Client: The target is a HypC/HybG/HupF family hydrogenase formation chaperone from a Candidatus Aenigmatarchaeota archaeon.

Target sequence: MLSKAKKKKHLMIAISCLRQEGEKRPIFSPDVPTKKELELIKKGLKNGNIDEELLKKLFPMSYNGVTKYGFFEYFFYVHNKLINKLERYTHDKRLVEWCLAYPAKIVSKTNSKWVVKRIDDKKITTDSEAYPGIIIENELKIGDLIILHRNKIHMILSEKEFETALKYYNKYLREKETK

Starting minibinder: MLFTEKELRKLAKKYQKDILKDFGLTEEELENMSFEELKYVLAGYAYIYNNRRLANGEEIDPLD

The two are predicted to dock like this:
């Protein structure tokens, strides 16, 4: 169903959503992953061998969304539209801003933290890499086009990928403005 | 644009059977829920509802 490349892209962005022991989360969040599941995720990020059933279990909404819409349309349009609607229930605007997926550009680095500029012109100092021990930190450079999600950098995008992400993000923004 | 307590309780009533089943709640527990907790129950139900639609090949559908 998902290609090997799509499974990796999905895991790279979704991994910041793993529930950690003791974290308070909305009750719709998946259960805390087991030690074995954490090891499989870490191995999959490094070697690209990712069990599709594990993605379905740990990230059911995004798995179904990427399967139906593809990666870029789901994360920058469908996902963002759903996240934006959650503010109506929770009254938590900061949660929405944190959970949106943004195309962004790295503009500087300050003390092991990256400063990224979102396409809507806001600058954000990231919290860190998307997951401890991931390979992304060693590959990042000023000027890189990236995905920002949950205030972390998840993925480096080619120019063509960035244009695609912008297409769907702008579609989301256009619809947000009219509602 | 934010749901008021009255609006959230109306939505909880509209989707009551599914919410009770999905969250393992009794009718009394849902009716007596605080506004703060109800906010997250309804957000969680919206998430579950749309996950089911996507699993079935359907378009997402906001509850409102």
């Amino acid at each position: 169903m998902l290609s090997k490349a799509k499974k990796k892209k999905h895991l790279m962005i979704a991994i910041s959503c793993l529930r950690q022991e003791g974290e308070k989360r909305p009750i719709f969040s998946p259960d805390v992953p087991t030690k074995k599941e954490l090891e499989l995720i870490k191995k999959g990020l490094k070697n690209g061998n990712i069990d599709e059933e594990l993605l379905k279990k740990l990230f059911p909404m995004s798995y179904n969304g990427v399967t139906k819409y593809g990666f870029f349309e789901y994360f920058f349009y469908v996902h963002n539209k759903l996240i934006n609607k959650l503010e109506r229930y929770t009254h938590d605007k900061r949660l929405v801003e944190w959970c949106l997926a943004y195309p962004a550009k790295i503009v500087s680095k300050t003390n092991s933290k990256w400063v990224v500029k979102r396409i809507d012109d806001k600058k954000i100092t990231t919290d860190s890499e998307a997951y401890p021990g991931i390979i992304i930190e060693n590959e990042l450079k000023i000027g890189d086009l990236i995905i920002l999600h949950r205030n972390k950098i998840h993925m480096i995008l080619s120019e063509k990928e960035f244009e695609t992400a912008l297409k769907y993000y702008n579609k989301y923004l256009r619809e947000k403005e009219t509602k | 644009m934010l749901f008021t307590e009255k609006e959230l309780r109306k939505l909880a009533k509209k989707y009551q059977k599914d919410i009770l089943k999905d969250f393992g709640l009794t009718e009394e527990e849902l009716e007596n829920m605080s506004f703060e907790e109800l906010k997250y129950v309804l957000a969680g139900y919206a998430y579950i509802y749309n996950n089911r639609r996507l699993a079935n090949g359907e378009e997402i559908d906001p509850l409102d």

Consultant: All structures and binding changes here are predicted, not measured.

Client: Describe the change in predicted affinity when the binder takes p.Met1Ile and p.Leu2Phe.

Consultant: Predicted affinity falls, so the starting design remains the parent. Binder residue 1 still hydrogen-bonds to the target's Arg88 through backbone, and residue 2 still rests against the target's Glu87 and His91. These contacts don't explain the drop.

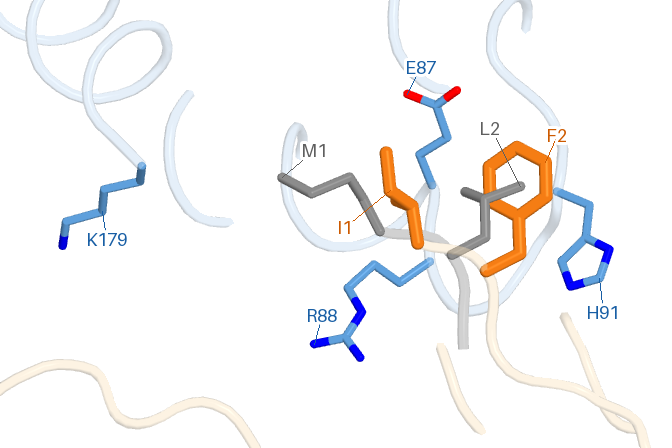
p.Met1Ile and p.Leu2Phe near the target's Glu87, Arg88 and His91, with old side chains gray, new ones orange and target residues blue. Dashes in these pictures mark polar contacts in a single prediction; a bond that most other predictions lack is treated as absent in the text.

Client: Is the p.Leu54Met, p.Glu59Gln variant predicted to bind more tightly than the parent?

Consultant: No, about as tightly, and the parent stays. In binder helix 3, Met54 trades the target's Met61 for Gly65, Tyr74 and Val78 while keeping Tyr69. Binder residue 59 loses its hydrogen bond to that tyrosine, and binder Asp64 its salt bridge to the target's Arg88. Wider packing may offset the polar losses.

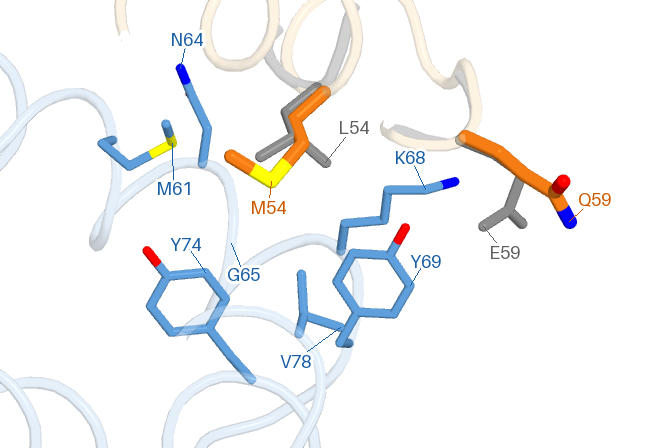
p.Leu54Met and p.Glu59Gln with the target's Met61, Gly65, Tyr69, Tyr74 and Val78.

Client: Is a variant with p.Leu2Phe and p.Phe3Leu expected to keep, gain or lose binding?

Consultant: It is likely to lose binding, so neither carries forward. Both positions keep their partners, including residue 3's backbone hydrogen bonds to the target's Arg88 and His91. Leucine may cover the target's Tyr89 less well than a ring does, but Phe2, now in another weaker variant, is also suspect.

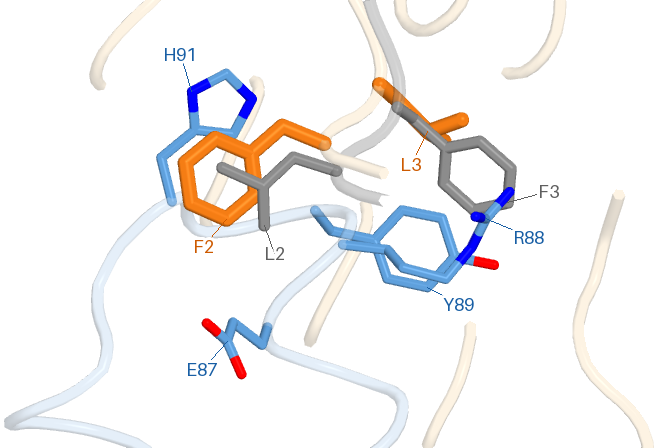
p.Leu2Phe and p.Phe3Leu beside the target's Glu87, Arg88, Tyr89 and His91.

Client: Should I expect p.Pro62Asp to leave binding intact, or change it?

Consultant: Expect a change for the better, making this the new parent. In the binder's C-terminal loop, proline only grazes the target's Lys85, whereas aspartate forms salt bridges with Lys85 and Arg88. Binder Leu63 also gains a backbone hydrogen bond to the target's Tyr89, though binder Leu42 slips off that ring. Matching a positive patch with a negative charge probably drives the gain.

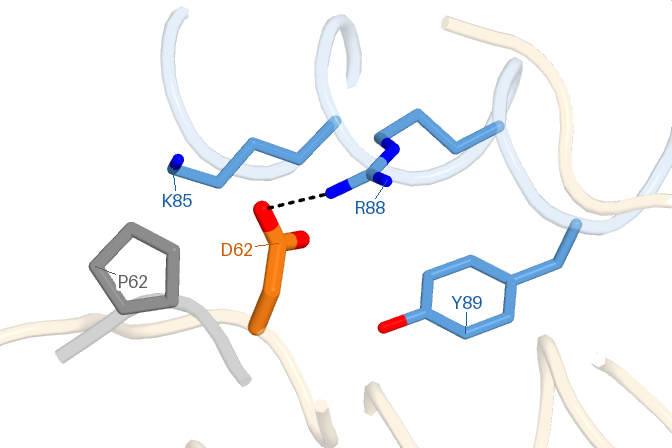
p.Pro62Asp with the target's Lys85, Arg88 and Tyr89.

Client: What happens to predicted affinity with p.Phe35Leu and p.Gly44Met?

Consultant: It holds about steady, and the parent is kept. In binder helix 3, residue 35 loses a faint contact with the target's His91, while Met44 reaches the target's Ile27 and Phe28. Binder Tyr40 lets go of the target's Thr90 and Asp92, which may cancel the added hydrophobic contact.

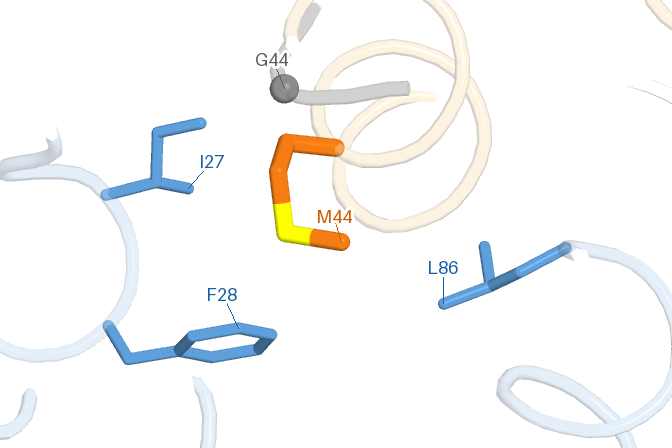
p.Gly44Met near the target's Ile27, Phe28 and Leu86.

Client: Does the p.Phe3Glu, p.Leu63Gln variant bind more tightly in the predictions?

Consultant: No, far less tightly, and it is dropped. No reliable bound arrangement emerges. In the parent, both binder residues lie against the target's Tyr89, so making them polar plausibly strips away that ring's hydrophobic cover.

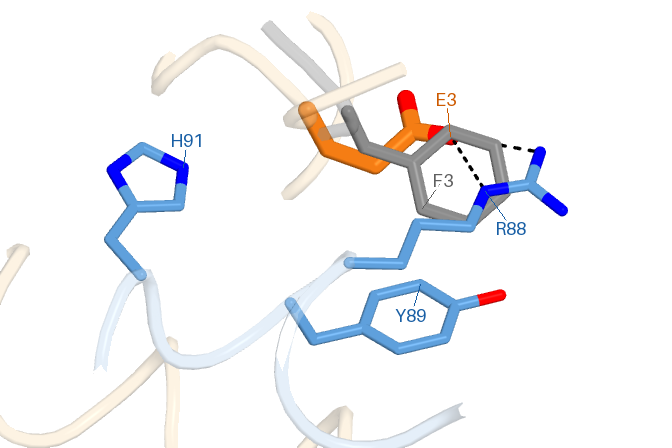
p.Phe3Glu with the target's Arg88, Tyr89 and His91.

Client: I'd like to know whether p.Leu42Tyr with p.Asp64Glu keeps, gains or loses binding.

Consultant: It likely loses a great deal, so the parent stands. Binder Tyr42 meets the target's Tyr89 more fully than leucine does, and binder Glu64 retains the salt bridge to the target's Arg88. However, binder Asp62 loses its own bridge to that arginine. The larger side chains may disturb a close fit.

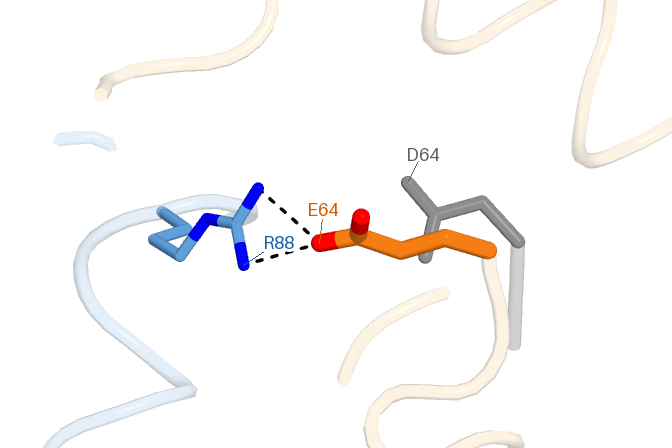
p.Asp64Glu beside the target's Arg88.

Client: Should I expect p.Leu2Ile and p.Gly57Thr to change binding?

Consultant: Yes, much for the worse, so both are discarded. The variant cannot be placed confidently on the target. In the parent, binder Leu2 contacts the target's Glu87 and His91, and binder Gly57 makes a backbone hydrogen bond to the target's Lys68. Both replacements branch near the backbone and might restrict their loops.

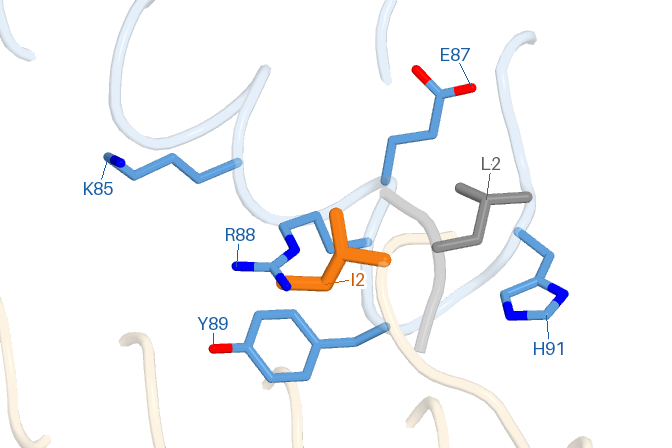
p.Leu2Ile overlaid on the parent's pose, near the target's Glu87, Arg88 and His91.

Client: Describe the predicted effect of p.Lys39Met and p.Ile60Ser.

Consultant: Predicted affinity falls sharply, and the parent is unchanged. The binding mode is again uncertain. The parent's Lys39 lies along the target's Tyr89, Thr90 and His91, and its Ile60 covers the target's Val78 and Leu82. Small, polar serine would suit that greasy patch poorly, though losing the lysine may matter too.

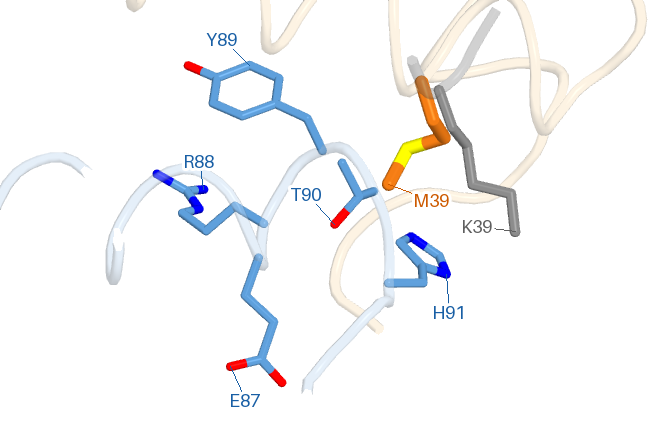
p.Lys39Met superimposed on the parent's pose, by the target's Tyr89, Thr90 and His91.

Client: Is the p.Lys39Thr, p.Gly44Val variant modelled as a tighter binder?

Consultant: No, as a much weaker one, and it is set aside. Binder Val44 firms up contact with the target's Ile27, but binder Thr39 keeps only the target's Thr90, losing Tyr89 and His91. Binder Phe3 also loses its backbone bond to that histidine. Threonine may be too short, although valine, a poor helix former, could contribute.

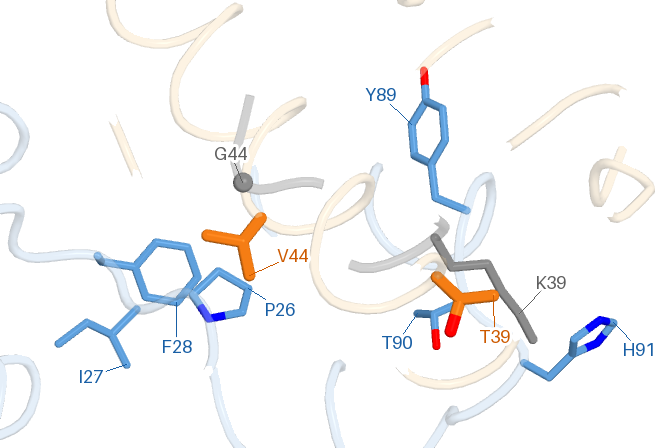
p.Lys39Thr and p.Gly44Val with the target's Ile27, Tyr89, Thr90 and His91.

Client: Would p.Leu2Tyr with p.Ala55Glu be expected to keep, gain or lose binding?

Consultant: It is likely to gain, and becomes the parent. Binder Tyr2 keeps leucine's contacts and adds a hydrogen bond to the target's Glu87, which phenylalanine's side chain cannot offer. Binder Glu55 hydrogen-bonds to the target's Asn64, which alanine merely brushes. Helix 3 also picks up the target's Leu86 and Leu95, though binder Asn51 loses its bond to the target's Met61 backbone. Either mutation could be responsible.

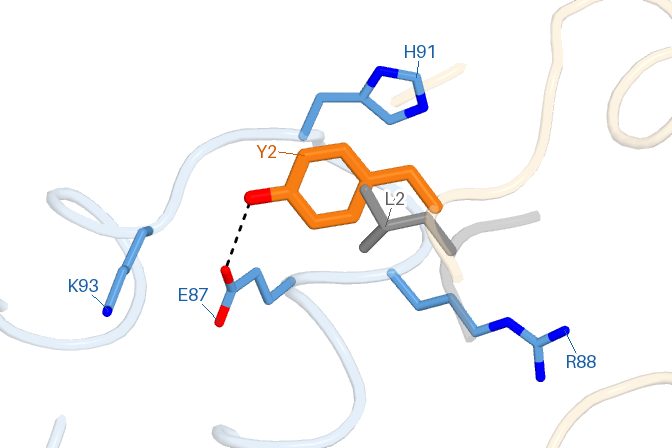
p.Leu2Tyr near the target's Glu87, Arg88 and His91.

Client: Should I expect p.Phe3Tyr and p.Phe23Leu to leave binding intact?

Consultant: Yes, roughly intact, so the parent stays. Binder Tyr3 preserves phenylalanine's contacts and adds a hydrogen bond to the target's Arg88. In binder helix 1, Leu23 largely withdraws from the target's Pro26. The effects may cancel, or both may be small.

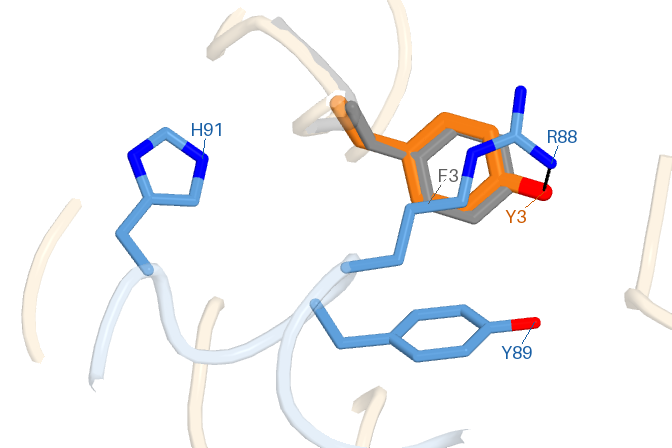
p.Phe3Tyr beside the target's Arg88, Tyr89 and His91.

Client: How does predicted affinity respond to p.Ala46Gln?

Consultant: It falls, and alanine is retained. Either side chain touches the target's Tyr89, but with glutamine, binder Ala43 and Tyr47 lose the target's Leu86, and binder Leu54 loses the target's Leu82. A small residue probably lets helix 3 sit closer.

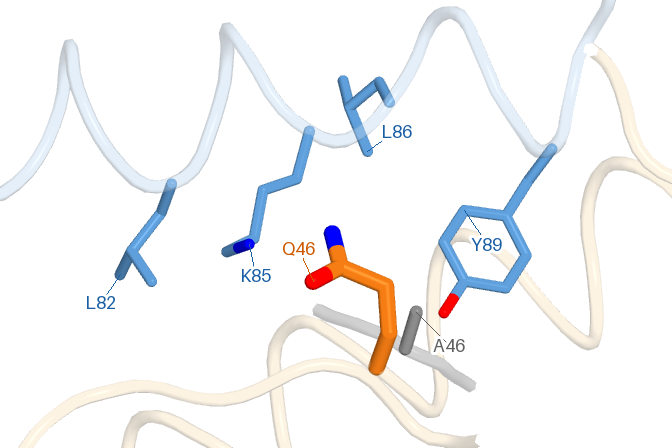
p.Ala46Gln among the target's Leu82, Lys85, Leu86 and Tyr89.

Client: Is the p.Phe3Val, p.Leu63Phe variant predicted to hold on more tightly?

Consultant: No, far less tightly, and neither is kept. Binder Val3 retains the same partners with less surface. Binder Phe63 still meets the target's Tyr89 but loses the backbone hydrogen bond there, and binder Asp64 replaces Asp62 in bridging to the target's Arg88. Shrinking one side chain and enlarging the other may spoil the fit around that ring.

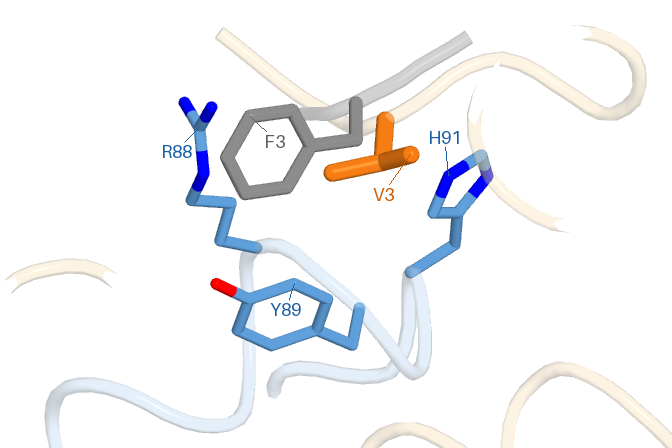
p.Phe3Val with the target's Arg88, Tyr89 and His91.

Client: Please tell me whether p.Phe3Tyr with p.Asn51His should keep, gain or lose binding.

Consultant: It is likely to gain, and both pass into the new parent. Binder Tyr3 reproduces phenylalanine's contacts. In helix 3, Asn51 touches only the target's Met61, whereas His51 also reaches Leu82 and Tyr74, hydrogen-bonding to the latter. A polar ring seems suited to this site, making histidine the likelier contributor, though it never appears alone.

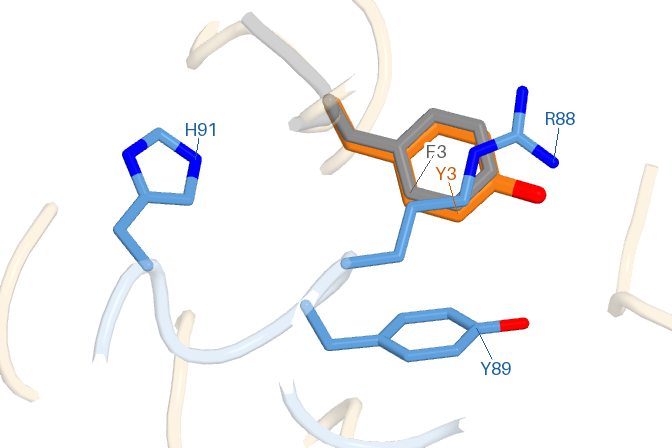
p.Phe3Tyr next to the target's Arg88, Tyr89 and His91.

Client: Should I expect p.Lys39Tyr to alter binding?

Consultant: Expect a change for the worse, so lysine stays. Tyrosine keeps the target's Thr90 and His91 but misses Tyr89, while binder Met1 and Tyr2 lose hydrogen bonds to the target's Arg88 and Glu87. The rigid ring may displace the binder's N-terminus where flexible lysine fits.

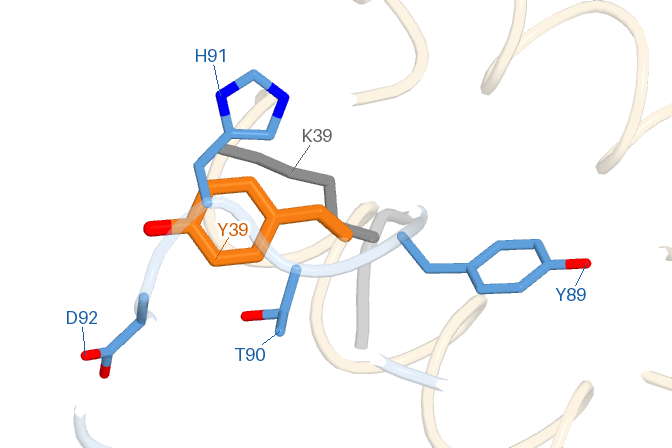
p.Lys39Tyr with the target's Tyr89, Thr90, His91 and Asp92.

Client: Describe the change in predicted affinity from p.Gly57Tyr.

Consultant: Predicted affinity falls steeply, and glycine stays. Tyrosine leans on the target's Lys68, which glycine only skims in this parent, but binder Asp62 loses its salt bridge to the target's Lys85. The loop may need a backbone shape that glycine adopts most easily, which would also fit the threonine result.

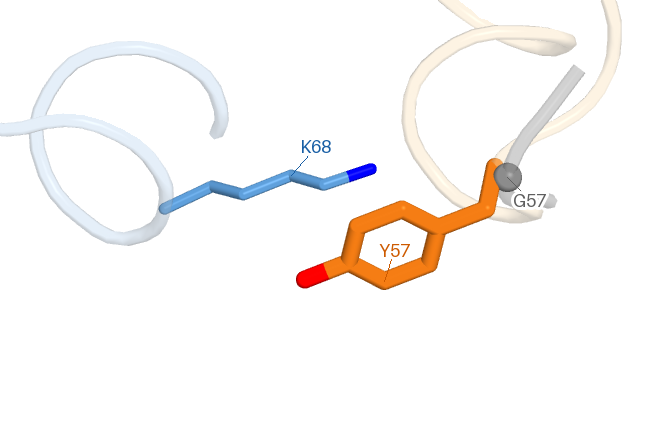
p.Gly57Tyr beside the target's Lys68.

Client: Which design comes out best overall?

Consultant: The one carrying p.Leu2Tyr, p.Phe3Tyr, p.Asn51His, p.Ala55Glu and p.Pro62Asp. It is predicted to bind far better than the starting design, with a confidently modelled interface.

Final sequence: MYYTEKELRKLAKKYQKDILKDFGLTEEELENMSFEELKYVLAGYAYIYNHRRLENGEEIDDLD

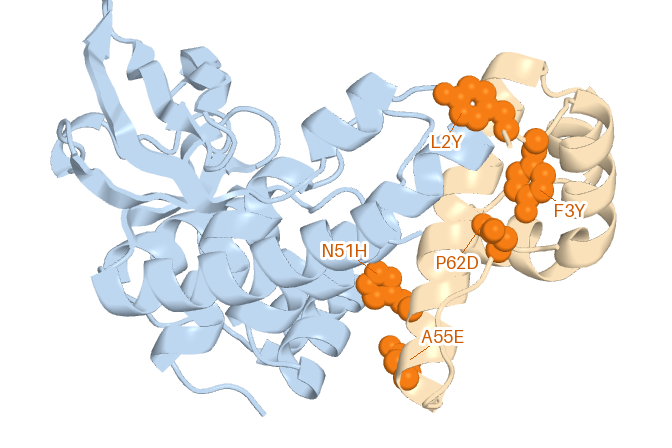
The whole final complex, target pale blue and binder pale orange, with side chains that differ from the start as orange spheres.

Client: What does this target want from a binder?

Consultant: The predictions favor close cover of the target's Tyr89 and its neighbors, using an aromatic ring at binder position 3, flexible lysine at 39, alanine at 46 and leucine at 63. They favor aspartate at 62, facing the target's Lys85 and Arg88.

Binder Tyr47 and Ile60 supply hydrophobic contact around the target's Leu82. The favored hydrogen-bonding partners are binder Tyr2 for the target's Glu87, binder His51 for the target's Tyr74 and binder Glu55 for the target's Asn64, although each arrives alongside another mutation.

The clearest things to avoid in the binder are bulk at 46 and tyrosine at 39 or 57. Paired mutations also argue against small or acidic residues at 3, polar ones at 60 or 63, and anything that pulls Asp62 from its salt bridges.